The binder, a nanobody, covers a surface of the Eubacteriales head decoration protein made up of a helix rich in charged residues, neighbouring strands that carry aromatic side chains, a loop near the N terminus and the C-terminal tail. All structures and effects described here are computed, and none has been confirmed by experiment.

Target sequence: MPLLDTLKYDNLFAGDFDVITEEITIDVSQTIKRGDVLKKTAGKFGRPAAVLITADVVVIASEDITTDGATTVKSIGYKTGWFNQFAMRFGGASTADDNHDILAEKAIYLTKTQKQ

Starting nanobody: QVQLVESGGGLVQAGGSLRLACIASGRTSDIKASAWFRQAPGKEREFVAAINLKIGFTYYGESVKGRFTISRDNAKNTVYLQMNRLKPEDTAVYFCAADRLANLPRLYFGEADFWGQGTQVTVSS

This is the structural model for those sequences.
């Protein structure tokens, strides 16, 4: 990859759409990277096991977090924004394309192209 | 089929205000996002503002941010553009657009499924 493309992968935000944040609790036994899609289960956020559905409550992880099997961690999640899909991870074997429309309805926008 | 009809254009003095309306008819339940664009003579079409119709998330072009407000009334299938502190540079034909995808970046890049015929806004000094 060219150096410019590598720098774009380090930049989660693809544009200047408004970013609304939420204080969240990260579930036990999670390995999370900034840009991961997180799904709420029983009041706590973790990586989804599969493609999202309309009923899911989701945020985008703001930071890297690893939790053990006993302790949860507080963090900040992004509820809206325009994100570089190459800086993100999705649940299970699902792809950005699989999750695109559901996330867009929640004002979480994925793109391959940064705003000019 | 969706049809979009703009209204509210006209002549206004610099510093004034106008409110545009875009009324959708037909299969309007398919529409998930809407936008306004404008085109001045001899210029390319410019993105003005967009709105996610379900949750009301908005995005504005840099030249209008802070002066224009996009809003919706879903019960009337209508999207509005409130234009304040108008400048001669705002003179253009304003087009309403609507899309079956909720993807505001798609609208920002000028892609939409449905377009109105436009309404003229002229701002005199």
């Amino acid at each position: 990859m060219p150096l410019l493309d590598t720098l774009k992968y380090d930049n989660l935000f693809a544009g200047d759409f408004d970013v609304i944040t939420e204080e969240i609790t990260i579930d036990v036994s999670q390995t999370i990277k900034r840009g991961d899609v997180l799904k709420k289960t029983a009041g706590k956020f973790g990586r989804p096991a599969a493609v999202l559905i309309t009923a899911d409550v989701v945020v985008i992880a703001s930071e890297d977090i690893t939790t053990d099997g006993a302790t949860t961690v507080k963090s900040i999640g992004y509820k809206t924004g325009w994100f570089n899909q190459f800086a993100m991870r999705f649940g299970g074997a699902s792809t950005a394309d699989d999750n695109h429309d559901i996330l867009a309805e929640k004002a979480i926008y994925l793109t391959k192209t940064q705003k000019q | 089929q969706v049809q979009l009809v703009e209204s509210g254009g006209g002549l206004v003095q610099a510093g004034g205000s106008l409110r545009l309306a875009c009324i959708a008819s037909g299969r309007t339940s398919d529409i998930k996002a809407s936008a306004w664009f404008r085109q001045a003579p001899g210029k390319e079409r410019e993105f003005v503002a967009a709105i996610n119709l379900k949750i009301g998330f908005t995005y504005y072009g840099e030249s209008v941010k802070g002066r224009f407000t996009i809003s919706r009334d879903n019960a009337k299938n209508t999207v509005y553009l409130q234009m304040n502190r108008l400048k001669p540079e705002d003179t253009a034909v304003y087009f309403c657009a609507a899309d079956r995808l909720a993807n505001l970046p798609r609208l920002y890049f000028g892609e939409a499924d449905f377009w109105g015929q436009g309404t003229q806004v002229t701002v005199s000094s």

Residues are numbered sequentially along each chain, not by an antibody scheme. Each variant carries mutations in the binder and is compared with the baseline, the best design up to that point.

Mutating Phe57 to Leu in CDR2 makes the modelled interaction much weaker. The phenylalanine lies against target Phe17, Asp18, Thr80, Ala107 and Tyr109, whereas the leucine variant cannot be placed reliably. This largely nonpolar patch probably needs the breadth of an aromatic ring.

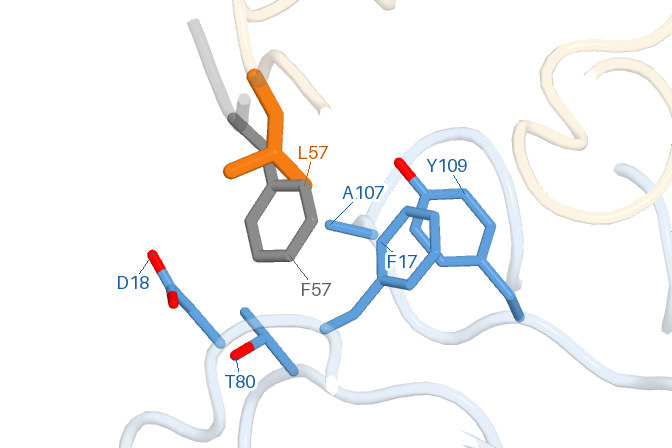
Phe57 to Leu, with the old side chain in gray, the new one in orange and target Phe17, Asp18, Thr80, Ala107 and Tyr109 in blue. Here and below, any dashes link polar atoms that lie close in one sampled model; a bond that most other predictions lack is treated as absent in the text.

Mutating Ile55 to Met in CDR2 makes the modelled interaction stronger, and this variant becomes the baseline. Isoleucine rests on target Lys106 and Ala107, while methionine only grazes Glu105. Binder Tyr59 and Asn103 gain contact with target Trp82 and Tyr109, respectively, although binder Phe57 changes partners and binder Lys54 loses its salt bridge to target Glu105. The flexible, unbranched side chain may let the rest of the interface settle onto the strands.

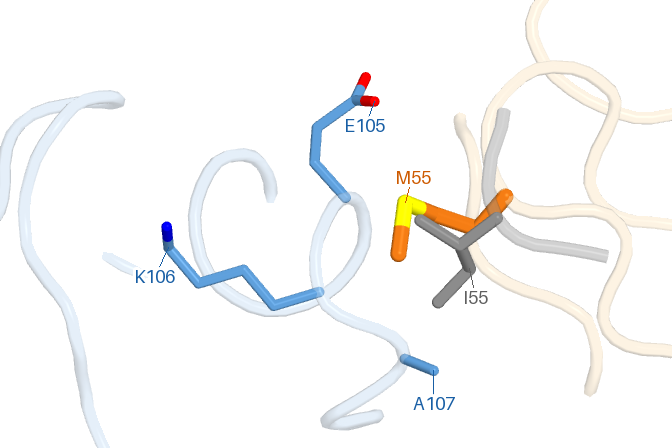
Ile55 to Met beside target Glu105, Lys106 and Ala107.

Leu53 to Trp in CDR2, together with Leu101 to Ser in CDR3, strengthens the modelled interaction, and both are carried forward. Neither residue at position 53 holds a consistent target contact, and Ser101 merely brushes target His100 and Asp101, much as leucine brushes Asp101. Binder Phe109 gains target Thr111, while binder Phe57 loses target Ile20 and Thr80. Serine may suit this polar edge better, but the two contributions cannot be separated.

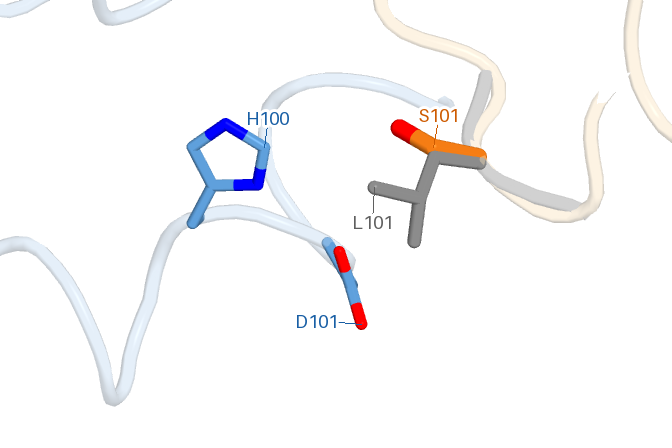
Leu101 to Ser beside target His100 and Asp101.

With Lys54 to Gln in CDR2 and Asn103 to His in CDR3, the modelled interaction becomes far weaker. Position 54 stays at the fringe of target Glu105. Histidine preserves the hydrogen bond to the backbone of target Leu110 but lacks the one asparagine makes to target His100. Binder Tyr59 also loses its packing with target Trp82 and its hydrogen bond to Lys115. The bulkier ring may displace the binder, though either mutation could be responsible.

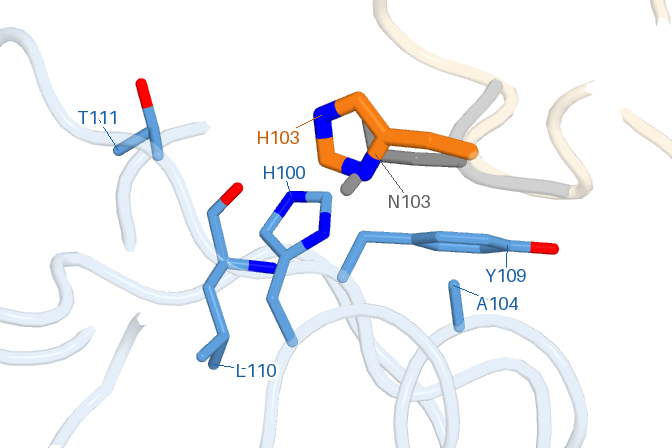
Asn103 to His among target His100, Ala104, Tyr109, Leu110 and Thr111.

Pairing Lys32 to Ile in CDR1 with Phe109 to Trp in CDR3 greatly weakens the modelled interaction and leaves the binder's position uncertain. In the baseline, Lys32 forms a salt bridge with target Glu105, and Phe109 sits against target Trp82, Thr111 and Thr113. Isoleucine cannot supply the charge, and tryptophan may be too large for its site.

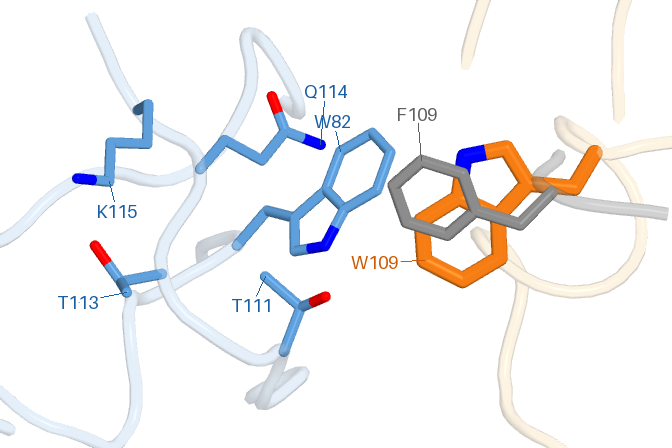
Phe109 to Trp near target Trp82, Thr111 and Thr113.

Thr58 to Leu in CDR2 and Ser101 to Arg in CDR3 give a weaker modelled interaction. Position 58 skims target Phe17 with either side chain, while arginine replaces serine's glancing contacts with a salt bridge to target Asp101. The contacts do not explain the decline, and an added charge pair evidently does not guarantee a predicted gain.

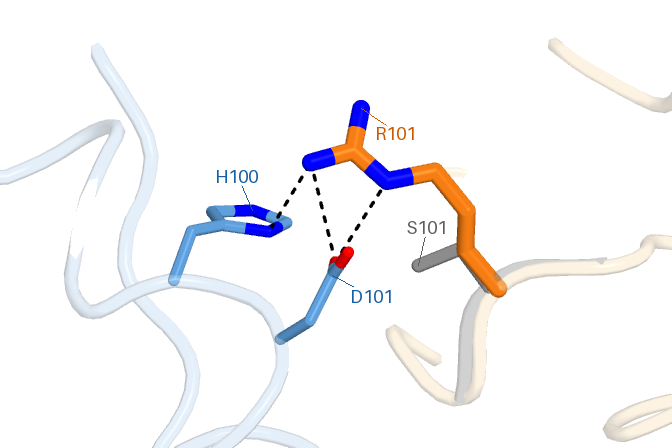
Ser101 to Arg beside target His100 and Asp101.

Changing Tyr59 to Phe in CDR2 weakens the modelled interaction. The ring still meets target Asp16, Phe17 and Trp82, and it lies against Lys115, but the hydrogen bonds to Asp16 and Lys115 disappear with the hydroxyl. That polar link between the target's loop and tail appears to add something that packing cannot replace.

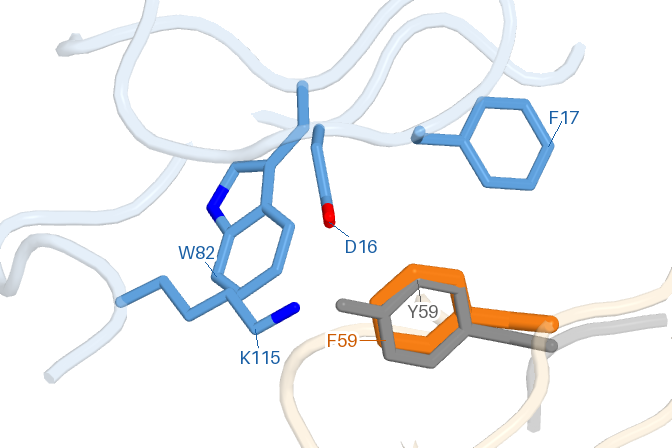
Tyr59 to Phe among target Asp16, Phe17, Trp82 and Lys115.

The variant combining Met55 to Ile in CDR2 with Arg100 to Lys in CDR3 has a much weaker modelled interaction. Binder position 100 has no lasting target contact in either form. Isoleucine returns to target Lys106 and Ala107, and binder Phe57 recovers its starting contacts. However, binder Tyr59 loses target Trp82, and binder Asn103 loses both target Tyr109 and the backbone hydrogen bond to Leu110. Closer packing at position 55 seems to come at the expense of contacts on the strands.

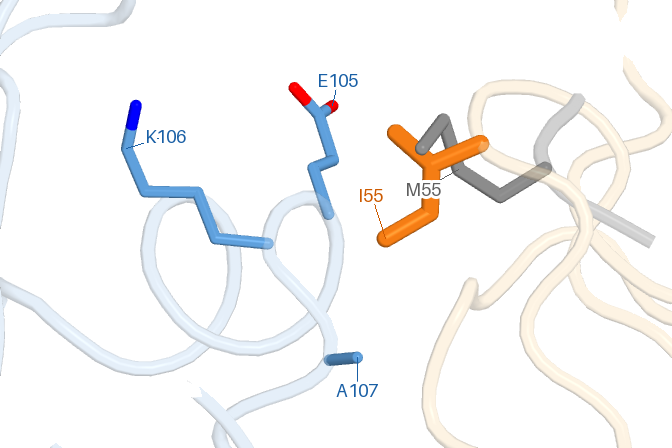
Met55 to Ile beside target Glu105, Lys106 and Ala107.

Leu104 to Ile in CDR3 leaves the modelled interaction weaker. Leucine leans on target Tyr109, and isoleucine also reaches Phe17, but the binder shifts. CDR2 gains contacts along the target helix, while binder Phe57 separates from target Phe17 and binder Tyr59 from target Asp16. Branching next to the backbone may tip the binder away from that loop.

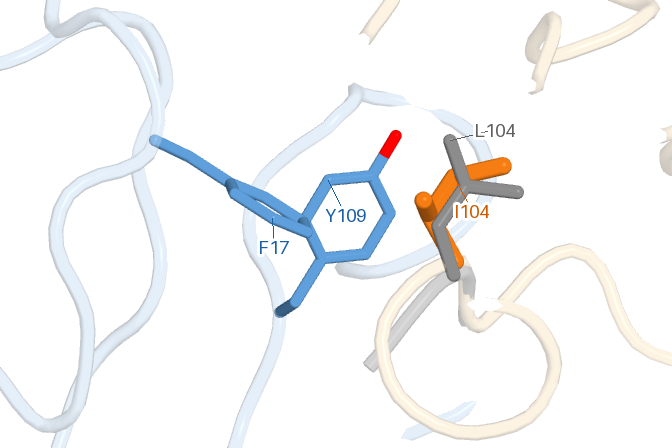
Leu104 to Ile beside target Phe17 and Tyr109.

On its own, Arg100 to Lys leaves the modelled interaction essentially unchanged, and the baseline keeps arginine. Both side chains are positive, and neither engages the target consistently. This points to Met55 to Ile as the likely cause of the loss when the two mutations are combined.

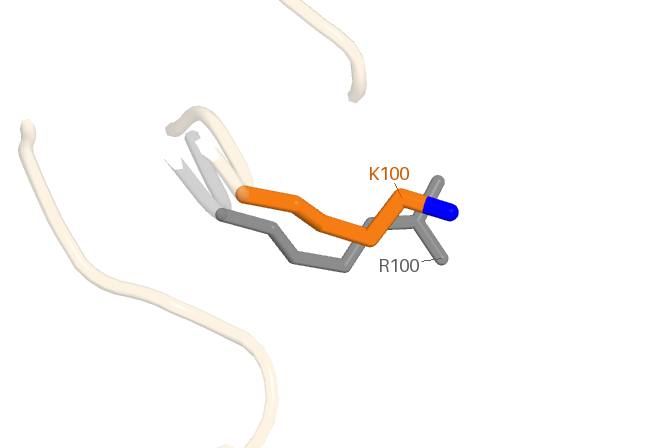
Arg100 to Lys, with no target residue near enough to be drawn.

Trp53 to Leu in CDR2 and Phe109 to Tyr in CDR3 together weaken the modelled interaction sharply. Position 53 still has no regular partner on the target. Tyrosine keeps target Trp82 but loses Thr111 and Thr113, binder Ala102 leaves target Ala104, and binder Asn103 loses its bond to the target Leu110 backbone. The added hydroxyl may fit poorly, although removing Trp53 could also act indirectly.

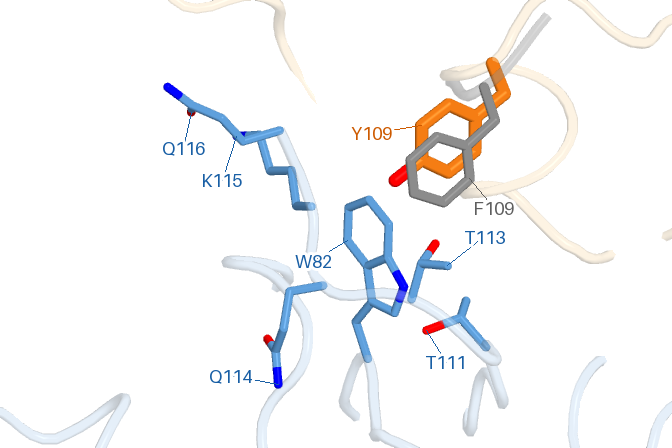
Phe109 to Tyr near target Trp82, Thr111 and the tail from Thr113 to Gln116.

After Met55 to Lys in CDR2 and Pro105 to Leu in CDR3, the modelled interaction is far weaker, and no dependable arrangement of the complex emerges. Met55 has only a marginal contact with target Glu105, whereas Pro105 nestles against target Trp82, Tyr109 and Thr111. Losing proline's compact ring plausibly disturbs both packing and loop shape, but the lysine may contribute too.

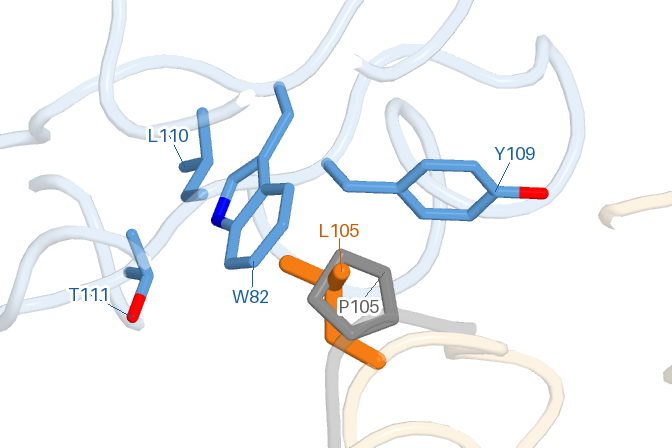
Pro105 to Leu near target Trp82, Tyr109, Leu110 and Thr111.

Two CDR3 mutations, Ser101 to Asn and Phe109 to Met, make the modelled interaction much weaker. The variant has no trustworthy placement from which to read contacts. Because Ser101 scarcely reaches target His100 and Asp101, losing the aromatic ring against target Trp82, Thr111 and Thr113 is the likelier cause, though it is not isolated.

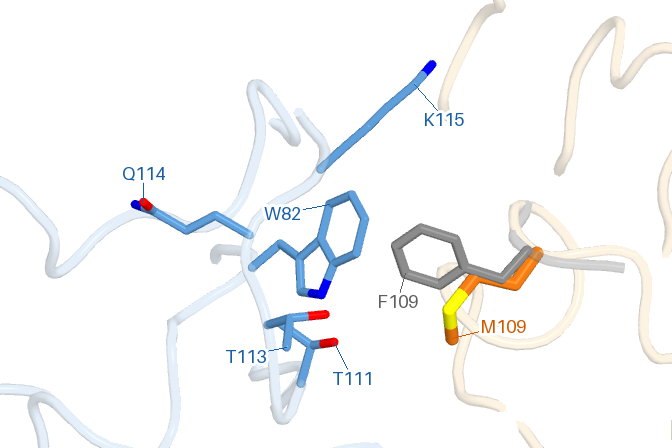
Phe109 to Met near target Trp82, Thr111 and Thr113.

With Ala33 to Ser in CDR1 and Asn52 to Asp in CDR2, the modelled interaction gets stronger, and both mutations enter the baseline. Neither position makes a persistent target contact before or after, so the contacts do not account for the gain. An effect on loop conformation or overall charge is possible.

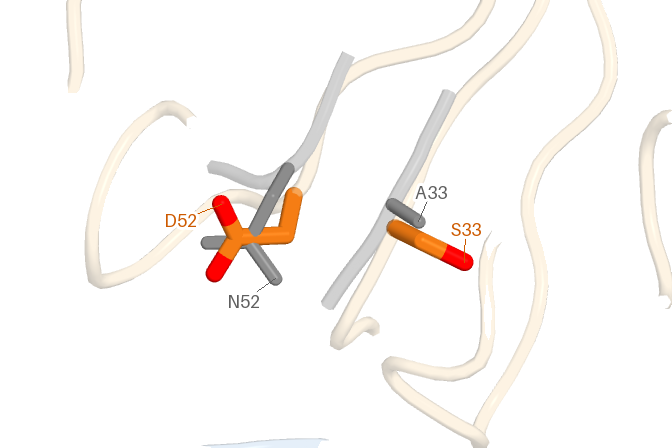
Asn52 to Asp and Ala33 to Ser, with no target residue near enough to be drawn.

Ala102 to Asp and Tyr108 to Leu, both in CDR3, yield a far weaker modelled interaction with no well-defined binding position. Ala102 sits against target Ala104 and Glu105, where aspartate would add bulk and bring like charges together. Leucine would remove the ring that Tyr108 lays against target Trp82 and Lys115. Either change could explain the loss.

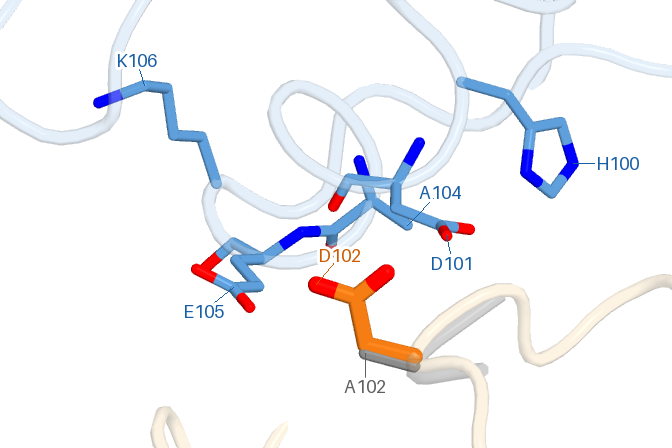
Ala102 to Asp, laid onto the baseline's pose, near target His100, Asp101, Ala104, Glu105 and Lys106.

Mutating Tyr59 to Arg in CDR2 makes the modelled interaction much weaker, and the binder can no longer be positioned with confidence. Arginine could in principle pair with target Asp16, but it would bring positive charge near Lys115 and probably cannot reproduce tyrosine's fit against target Phe17 and Trp82.

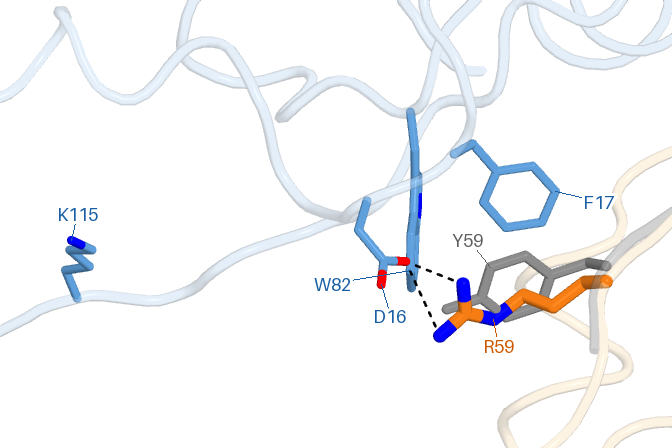
Tyr59 to Arg near target Asp16, Phe17, Trp82 and Lys115.

The best design overall carries Ala33 to Ser, Asn52 to Asp, Leu53 to Trp, Ile55 to Met and Leu101 to Ser. Its modelled interaction is far stronger than that of the starting nanobody, and its interface is predicted with confidence.

Final nanobody: QVQLVESGGGLVQAGGSLRLACIASGRTSDIKSSAWFRQAPGKEREFVAAIDWKMGFTYYGESVKGRFTISRDNAKNTVYLQMNRLKPEDTAVYFCAADRSANLPRLYFGEADFWGQGTQVTVSS

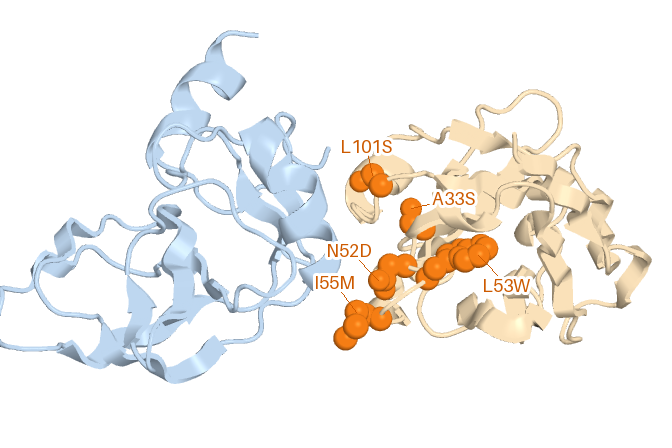
The final complex, with the target in pale blue, the binder in pale orange and the side chains that differ from the start as orange spheres.

Against this target, the predictions favor an aromatic core with specific polar links. The most direct evidence supports binder Phe57 on target Phe17 and Ala107, binder Tyr59 with its hydroxyl bridging target Asp16 and Lys115, and binder Leu104 on target Tyr109. Paired mutations suggest keeping the binder's compact Pro105 and aromatic Tyr108 and Phe109 around target Trp82. They also support a small, uncharged Ala102 against the target helix, a positive Lys32 opposite target Glu105, and Asn103 hydrogen bonded to target His100 and the Leu110 backbone.

The predicted gains lie around this core, with flexible methionine preferred to isoleucine at binder position 55. Within the core, the predictions argue against replacing the binder's aromatic rings, dropping the Tyr59 hydroxyl or branching near the backbone at 104 and, less certainly, against enlarging Phe109 or Asn103 or placing an acid at 102.